# Side-chain swaps in a minibinder for a Nocardiopsis acetyltransferase

How can a small protein grip a surface where greasy side chains lie among charged ones? Covering hydrophobic groups is favorable, but polar groups stripped of water need new partners. This is the problem facing a 67-residue minibinder aimed at a GNAT family N-acetyltransferase from Nocardiopsis.

Target sequence: MFRMRKATAADIPAVADMIRARCSWLEDRGLPSLREDADDLAGQAEHGFMWLLCTDPGTSSTAEEIVGCTTVLDRGTSEGWTAEERADDALYLFSTVTHPEYRGLRPGTTISRWAVDQAARQERDWVRLSCFGPELARYYQDQGFESVREVPAVGGDLHLLARRPERLF

Starting binder: SEKEKIKYYYELALFLLDQARRKFGISEEDFEKILKMIEDAYKSGSVQALAAYADALLDILKIRNVQ

Predicted starting complex, target first:
Amino acid sequence: MFRMRKATAADIPAVADMIRARCSWLEDRGLPSLREDADDLAGQAEHGFMWLLCTDPGTSSTAEEIVGCTTVLDRGTSEGWTAEERADDALYLFSTVTHPEYRGLRPGTTISRWAVDQAARQERDWVRLSCFGPELARYYQDQGFESVREVPAVGGDLHLLARRPERLF
Amino acid sequence: SEKEKIKYYYELALFLLDQARRKFGISEEDFEKILKMIEDAYKSGSVQALAAYADALLDILKIRNVQ
């Protein structure tokens, strides 16, 4: 069982460890990892915008483990989103990373469903994100996100995706 | 509320400024100038200025969704 909670600065070492585990998993498969960015990414925990997906230890002897993270902002970038779109009341997901040892439990799906539910509770109009690569875009489309457009960007085509909020929990 | 928006965008601008400093190593002088601009906008209660600073910093960072 997983739960979402807001990160604090005390979480930075554990978040960095999870990100490095993801980097190792990607590198073992010959995929780009951006390992040199791991500490900067974990530093996003310090300011109250990062949320963590964690195991719920309950009465277990095992400590809480960080299974994934996402940074949630009320603003999107001008890389792809129009000025009119950026005036919408939307939640934007950035810097989403999941722990490779928990991938069989679909932590990325849990995070995106949490965000969709949060946006509904907050009466937002959209949940939005962007990603590189058609496989990751398809992963989100399978979860009910709609493709808004693809735009050229440094590093390839950036896929813009959006979903209407929905109470799920 | 307007007060909650002011606080949110102030904290967002500070977050993004810190991330930009970490990523790009901006000079101490530039960091202090931008910080003062953010603090002046917060003191004046300008949601528009705070959001504009946050937007500019966010665009510089090019934060991506998934790794």
């Amino acid at each position: 069982m997983f739960r979402m909670r807001k990160a604090t600065a005390a979480d930075i070492p554990a978040v960095a460890d999870m990100i490095r585990a993801r980097c190792s998993w990607l590198e073992d498969r010959g995929l780009p990892s951006l390992r040199e960015d791991a500490d900067d990414l974990a530093g996003q925990a310090e300011h109250g915008f990062m949320w963590l997906l964690c195991t719920d230890p309950g009465t277990s002897s095992t400590a809480e483990e960080i299974v994934g993270c996402t940074t949630v902002l009320d603003r999107g970038t001008s890389e792809g989103w129009t000025a009119e779109e950026r005036a919408d009341d939307a939640l934007y997901l950035f810097s989403t990373v999941t722990h490779p040892e928990y991938r069989g439990l679909r932590p990325g799906t849990t995070i995106s469903r949490w965000a969709v539910d949060q946006a509904a509770r907050q009466e937002r109009d959209w949940v939005r994100l962007s990603c590189f690569g058609p496989e990751l875009a398809r992963y989100y489309q399978d979860q009910g996100f709609e493709s808004v457009r693809e735009v050229p960007a440094v590093g390839g085509d950036l896929h813009l995706l959006a979903r209407r909020p929905e109470r799920l929990f | 509320s307007e007060k909650e928006k002011i606080k949110y965008y102030y904290e967002l601008a500070l977050f993004l400024l810190d991330q930009a400093r970490r990523k790009f190593g901006i000079s101490e002088e530039d960091f202090e100038k931008i910080l003062k601009m953010i603090e002046d906008a917060y003191k004046s209660g300008s949601v528009q200025a705070l959001a504009a600073y946050a937007d500019a910093l966010l665009d510089i960072l090019k934060i991506r969704n998934v790794q």

The binder meets the site with its first helix, third helix and tail. All structures and binding effects here come from computer modelling, not measurement. Each step alters the binder and is compared with the working design, the best so far.

## Y8W

What does a larger ring in the first helix do? Y8W is expected to reduce affinity. Like Tyr8, tryptophan lies against the target's Phe49 and Asp74, but its hydrogen bond moves from the Asp74 backbone to the side chain. Such similar contacts leave the loss unexplained.

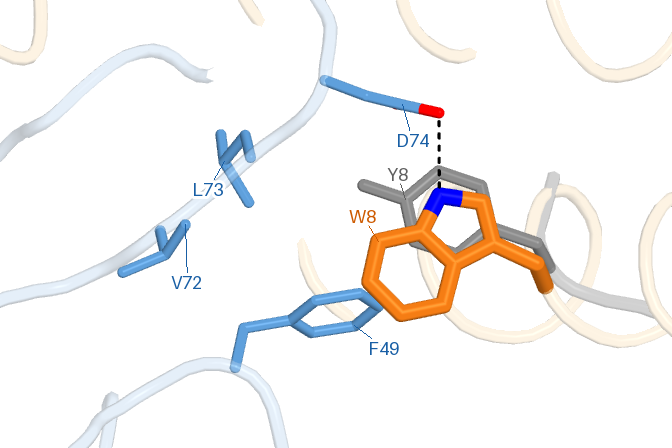
Y8W beside Phe49 and Asp74, with the old side chain gray, the new one orange and target residues blue. Throughout, dashed lines are the polar contacts of just the one model drawn; a bond that most other predictions lack is treated as absent in the text.

## E11A and A51M

How do E11A in the first helix and A51M in the third fare? They are expected to enhance affinity and enter the working design. Ala11 still touches the target's Phe49, without placing a charge beside the ring, while Met51 reaches the target's Arg75, which Ala51 did not. Either could be responsible.

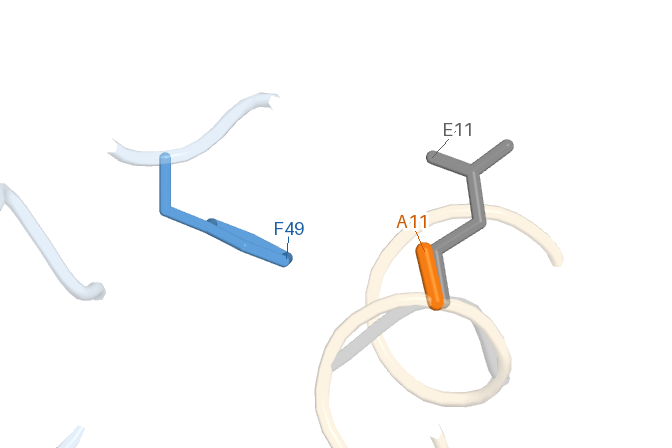
E11A beside the target's Phe49.

## L58Q

What if the third helix takes the polar swap L58Q? Affinity is expected to fall sharply. Leu58 nestles against the target's Arg75, Gly76, Thr77 and Phe94. Glutamine hydrogen-bonds to the Arg75 backbone but loses Gly76 and Phe94, apparently a poor trade for leucine's hydrophobic fit.

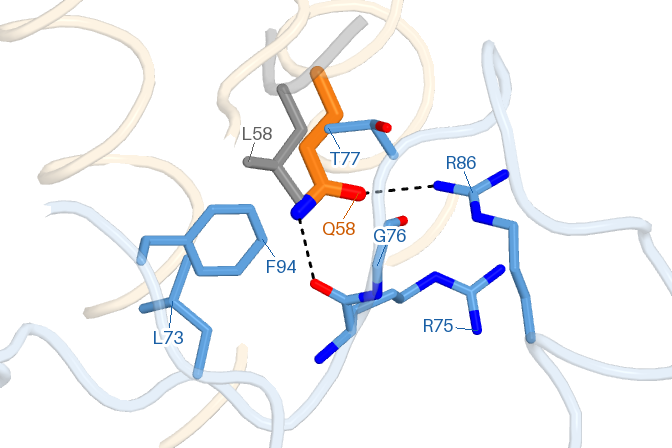
L58Q among the target's Arg75, Gly76, Thr77 and Phe94.

## L12K and R64K

What about two lysines, L12K in the first helix and R64K in the tail? They are expected to reduce affinity greatly. Lys12 trades contact with the target's Leu73 for a salt bridge to Asp74. Lys64 stays against the target's Phe132 but loses arginine's links to Glu79, Ser95 and Leu158. The two effects cannot be separated.

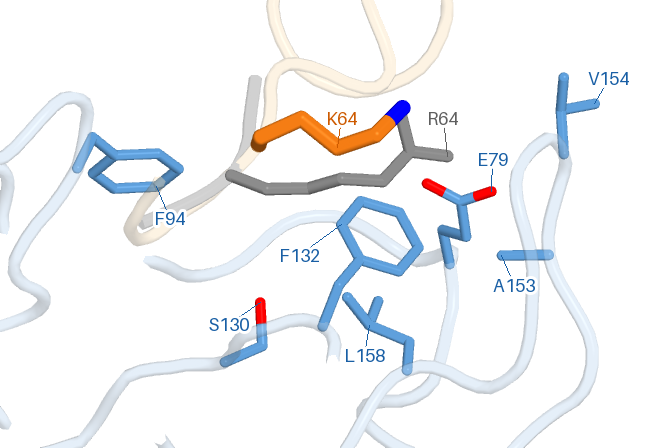
R64K near the target's Glu79, Phe132 and Leu158.

## R64P

And proline at that tail position? R64P is expected to enhance affinity and is kept. Pro64 retains the backbone hydrogen bond with the target's Ser95 and exchanges Glu79, Phe132 and Leu158 for Leu34 and Leu41. Its rigid, nonpolar ring may settle the tail against these leucines.

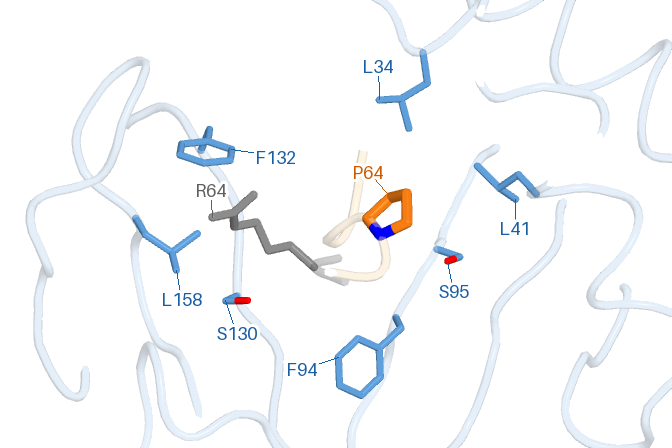
R64P with the target's Leu34, Leu41, Ser95 and Phe132.

## D59L and I63T

What follows from D59L in the third helix and I63T in the tail? A large drop in affinity is expected. Leu59 rests on the target's Glu79, and its side chain cannot make aspartate's hydrogen bonds to Ser78. Thr63 only grazes the target's Phe94, which isoleucine covered, and the binder's Pro64 loses its partners.

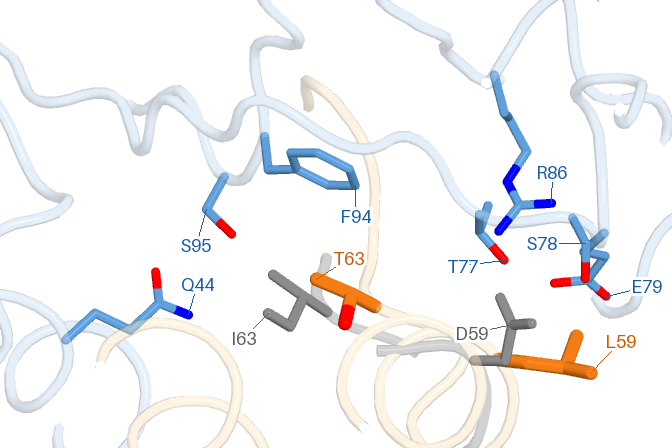
D59L and I63T near the target's Ser78, Glu79 and Phe94.

## A20Y and E39D

Do A20Y in the first helix and E39D in the second matter? Affinity is expected to stay about the same, and neither is kept. Neither position steadily touches the target before or after.

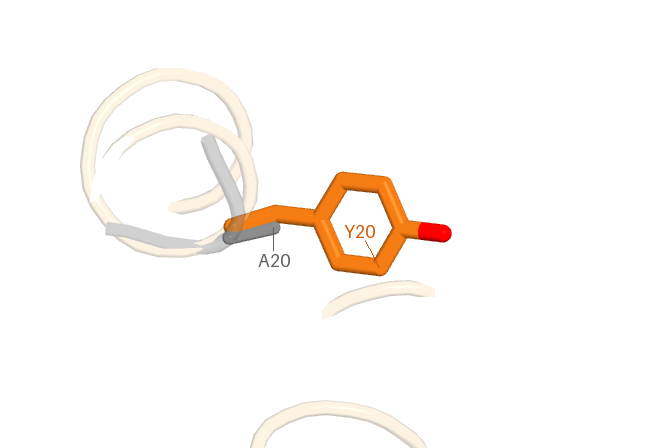
A20Y, with no target residue close enough to draw.

## Y9E and K62R

What comes of Y9E in the first helix with K62R in the tail? They are expected to reduce affinity. Tyr9 leaned on the target's Arg75; glutamate forms a salt bridge there but also approaches the negative Asp74. The binder's Met51 loses Arg75, and its Asp55 loses the target's Arg86. Position 62 hardly touches the target either way.

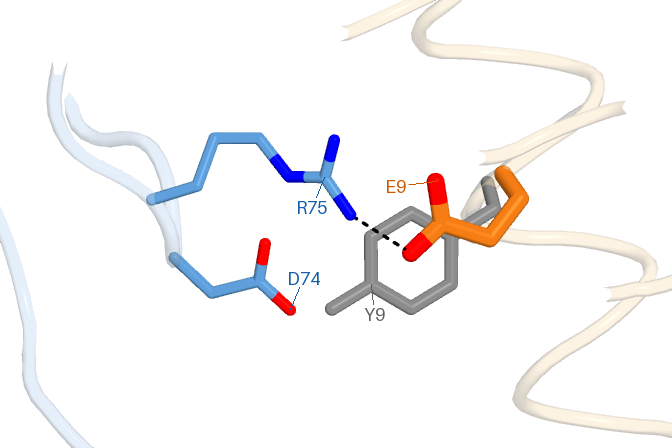
Y9E beside the target's Asp74 and Arg75.

## I63N

How does the tail respond to I63N? The swap is expected to reduce affinity. Asn63 still meets the target's Phe94 and gains a backbone hydrogen bond with Ser95, but the binder's Pro64 loses that bond and both leucine contacts. A polar amide may suit the Phe94 ring less well than isoleucine.

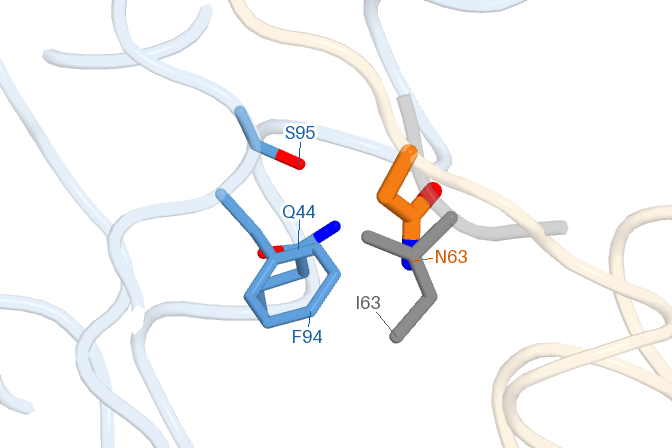
I63N beside the target's Phe94 and Ser95.

## Y9E and K23Y

What if Y9E comes with K23Y, also in the first helix? Affinity is expected to drop steeply. Tyr23 rests on the target's Asp40, which lysine only brushed. Glu9 again sits between the target's Asp74 and Arg75, and the binder's Met51 and Asp55 lose the same partners. The repetition casts suspicion on Glu9 without isolating it.

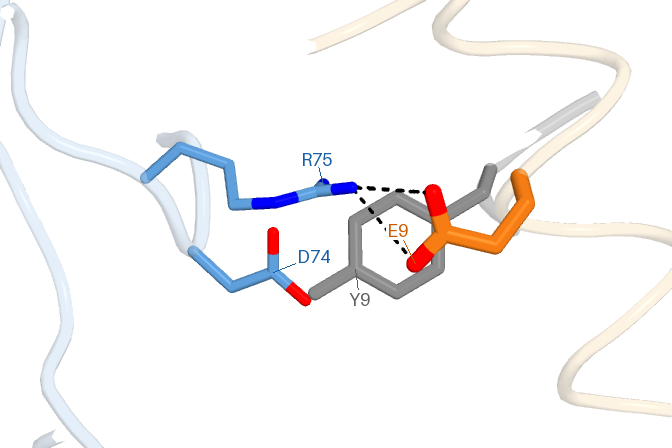
Y9E with the target's Asp74 and Arg75.

## D18R and L58F

How do D18R in the first helix and L58F in the third perform? They are expected to reduce affinity severely. Asp18 had hydrogen-bonded to the target's His47 near Glu46, and Leu58 had lain against Phe94. The variant yields no reliable bound structure, so new contacts cannot explain the result.

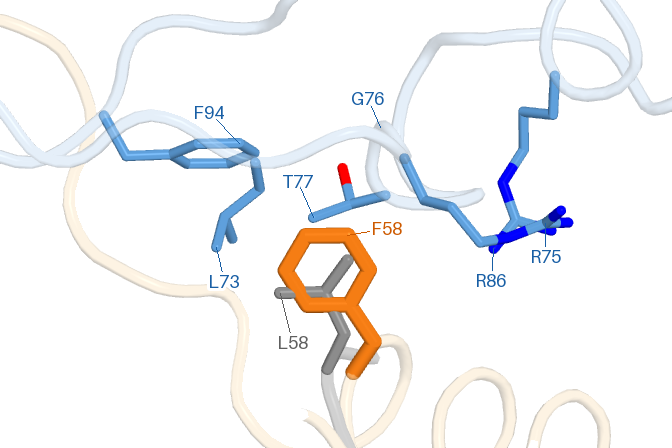
L58F near the target's Arg75, Thr77 and Phe94.

## K7E

Does reversing a first-helix charge with K7E register? Affinity is expected to be essentially unchanged, so Lys7 stays. Neither side chain has a lasting target contact.

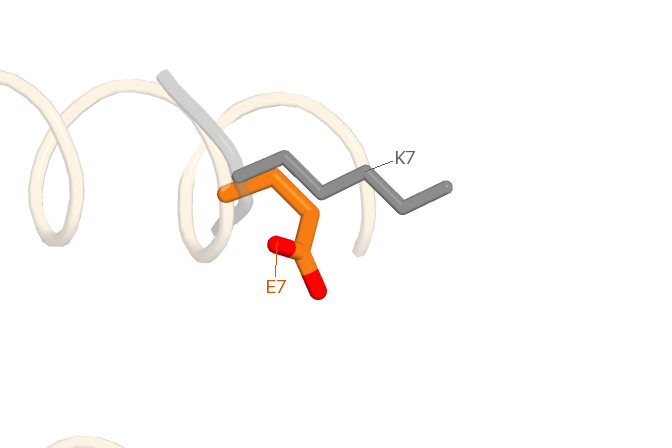
K7E, with no target residue near enough to show.

## A11L and F15V

What happens when the first helix takes A11L and F15V? Much lower affinity is expected. Leu11 touches the target's Phe49 as alanine did. Phe15 spanned the target's Gln44, His47 and Phe49, whereas valine reaches only His47. Losing the broad ring is the likelier cause, though it is not tested alone.

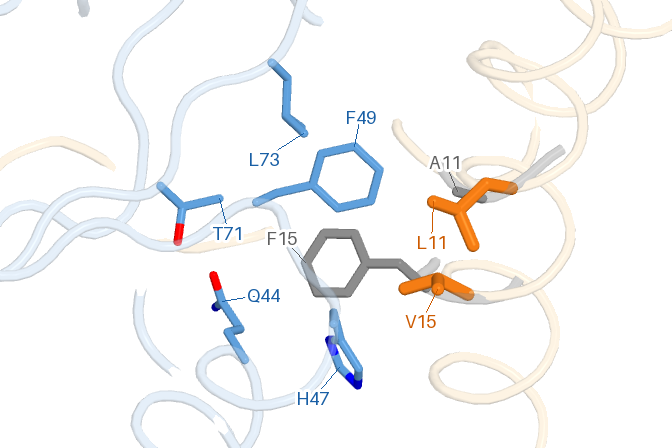
F15V and A11L near the target's Gln44, His47 and Phe49.

## M51K and L58F

What about M51K with L58F, both in the third helix? The pair is expected to reduce affinity markedly. Lys51 loses methionine's contact with the target's Arg75, perhaps through charge repulsion. Phe58 keeps leucine's partners and adds the target's Leu73, but three first-helix contacts disappear. Both L58F variants fare poorly, suggesting the ring is too bulky.

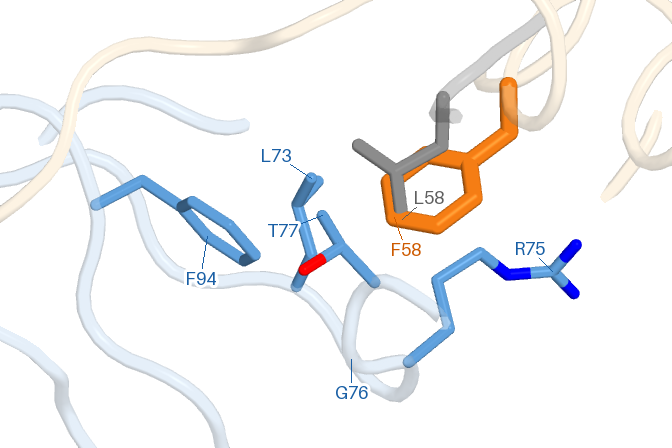
L58F among the target's Leu73, Arg75 and Phe94.

## R22Y and D59M

Where do R22Y in the first helix and D59M in the third lead? They are expected to reduce affinity substantially. Tyr22 abandons arginine's salt bridge with the target's Glu46 and lies on Asp40. Met59 hydrogen-bonds to the target's Ser78 only through its own backbone. Either polar loss could contribute.

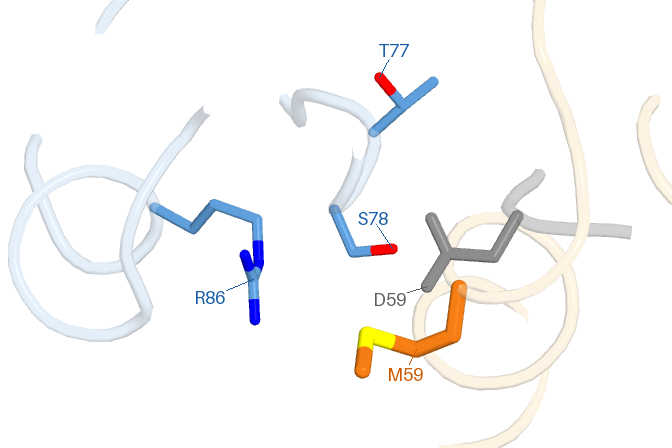
D59M beside the target's Thr77 and Ser78.

## I63M and V66I

How does the tail take I63M and V66I? They are expected to enhance affinity, and both join the working design. Met63 keeps the target's Phe94 and takes over the Ser95 backbone bond from the binder's Pro64, which also leaves the two leucines. Ile66 pairs with the target's Thr96 backbone in place of Ser130 and rests on Arg22 and Val97. Asn63 also bonded to Ser95, so that bond alone probably does not explain the gain.

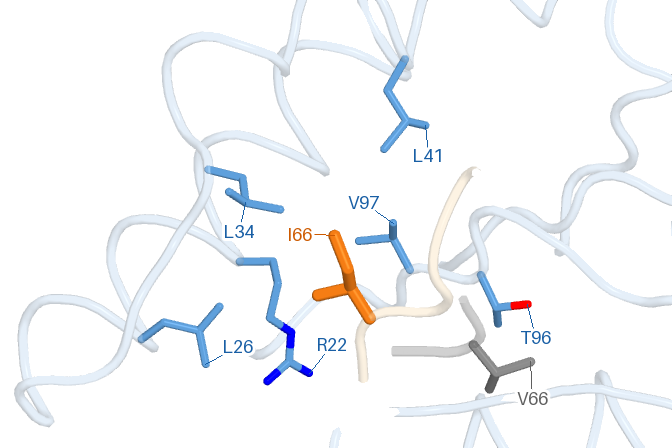
V66I near the target's Arg22, Thr96 and Val97, with the old binder laid onto the new pose.

## M63R

What does a charge in the tail, M63R, do? It is expected to reduce affinity strongly. Arginine leaves the target's Phe94 and Ser95 for Phe132, Leu158 and a salt bridge with Glu79. These apparently cannot replace a nonpolar side chain on Phe94.

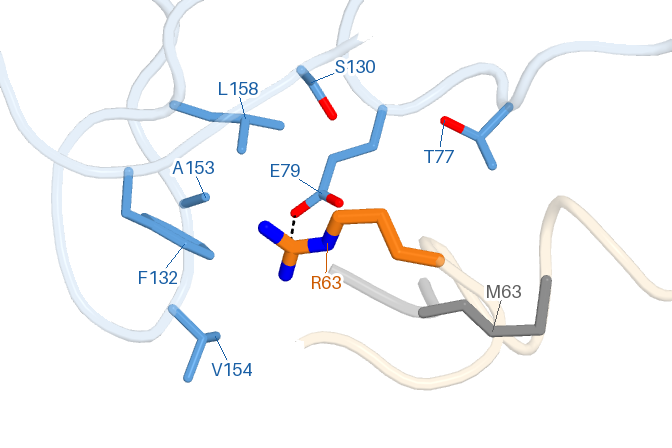
M63R near the target's Glu79, Phe132 and Leu158.

## L12A and I66M

What results from L12A in the first helix and I66M in the tail? Little change in affinity is expected, and neither is kept. Ala12 retains the target's Phe49 but loses Leu73, which the binder's Phe15 picks up, perhaps compensating. Met66 keeps the target's Thr96 and Val97 but lets go of Arg22.

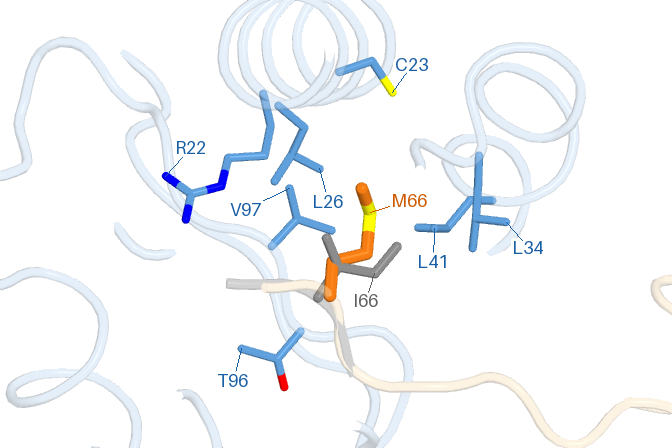
I66M near the target's Arg22, Thr96 and Val97.

## What the target wants

The best design carries E11A, A51M, I63M, R64P and V66I. Its modelled interface is confident, and its predicted affinity is far higher than the starting binder's.

Final binder: SEKEKIKYYYALALFLLDQARRKFGISEEDFEKILKMIEDAYKSGSVQALMAYADALLDILKMPNIQ

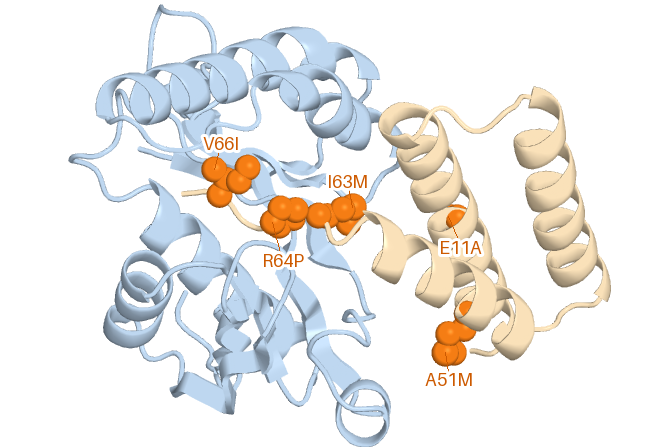
The final complex, with the target pale blue, the binder pale orange and changed side chains as orange spheres.

On the first helix, the predictions favor Tyr8 and Phe15 around the target's Phe49, with uncharged residues at 11 and 12, and Tyr9 against the target's Arg75. On the third, they favor Met51 on Arg75 and, most clearly, Leu58 on Phe94. The binder's Arg22, Asp55 and Asp59 supply polar partners for the target's Glu46, Arg75 and Arg86, and Ser78, respectively. The tail does best with a nonpolar residue at 63, proline at 64 and isoleucine or methionine at 66, its backbone pairing with the target's Ser95 and Thr96.

The predictions argue against tryptophan at 8 and polar or charged residues at 58 and 63. Less certainly, since these swaps came in pairs, they disfavor glutamate at 9, lysine at 12, valine at 15 and phenylalanine at 58. Here a new salt bridge is not expected to repay lost hydrophobic packing.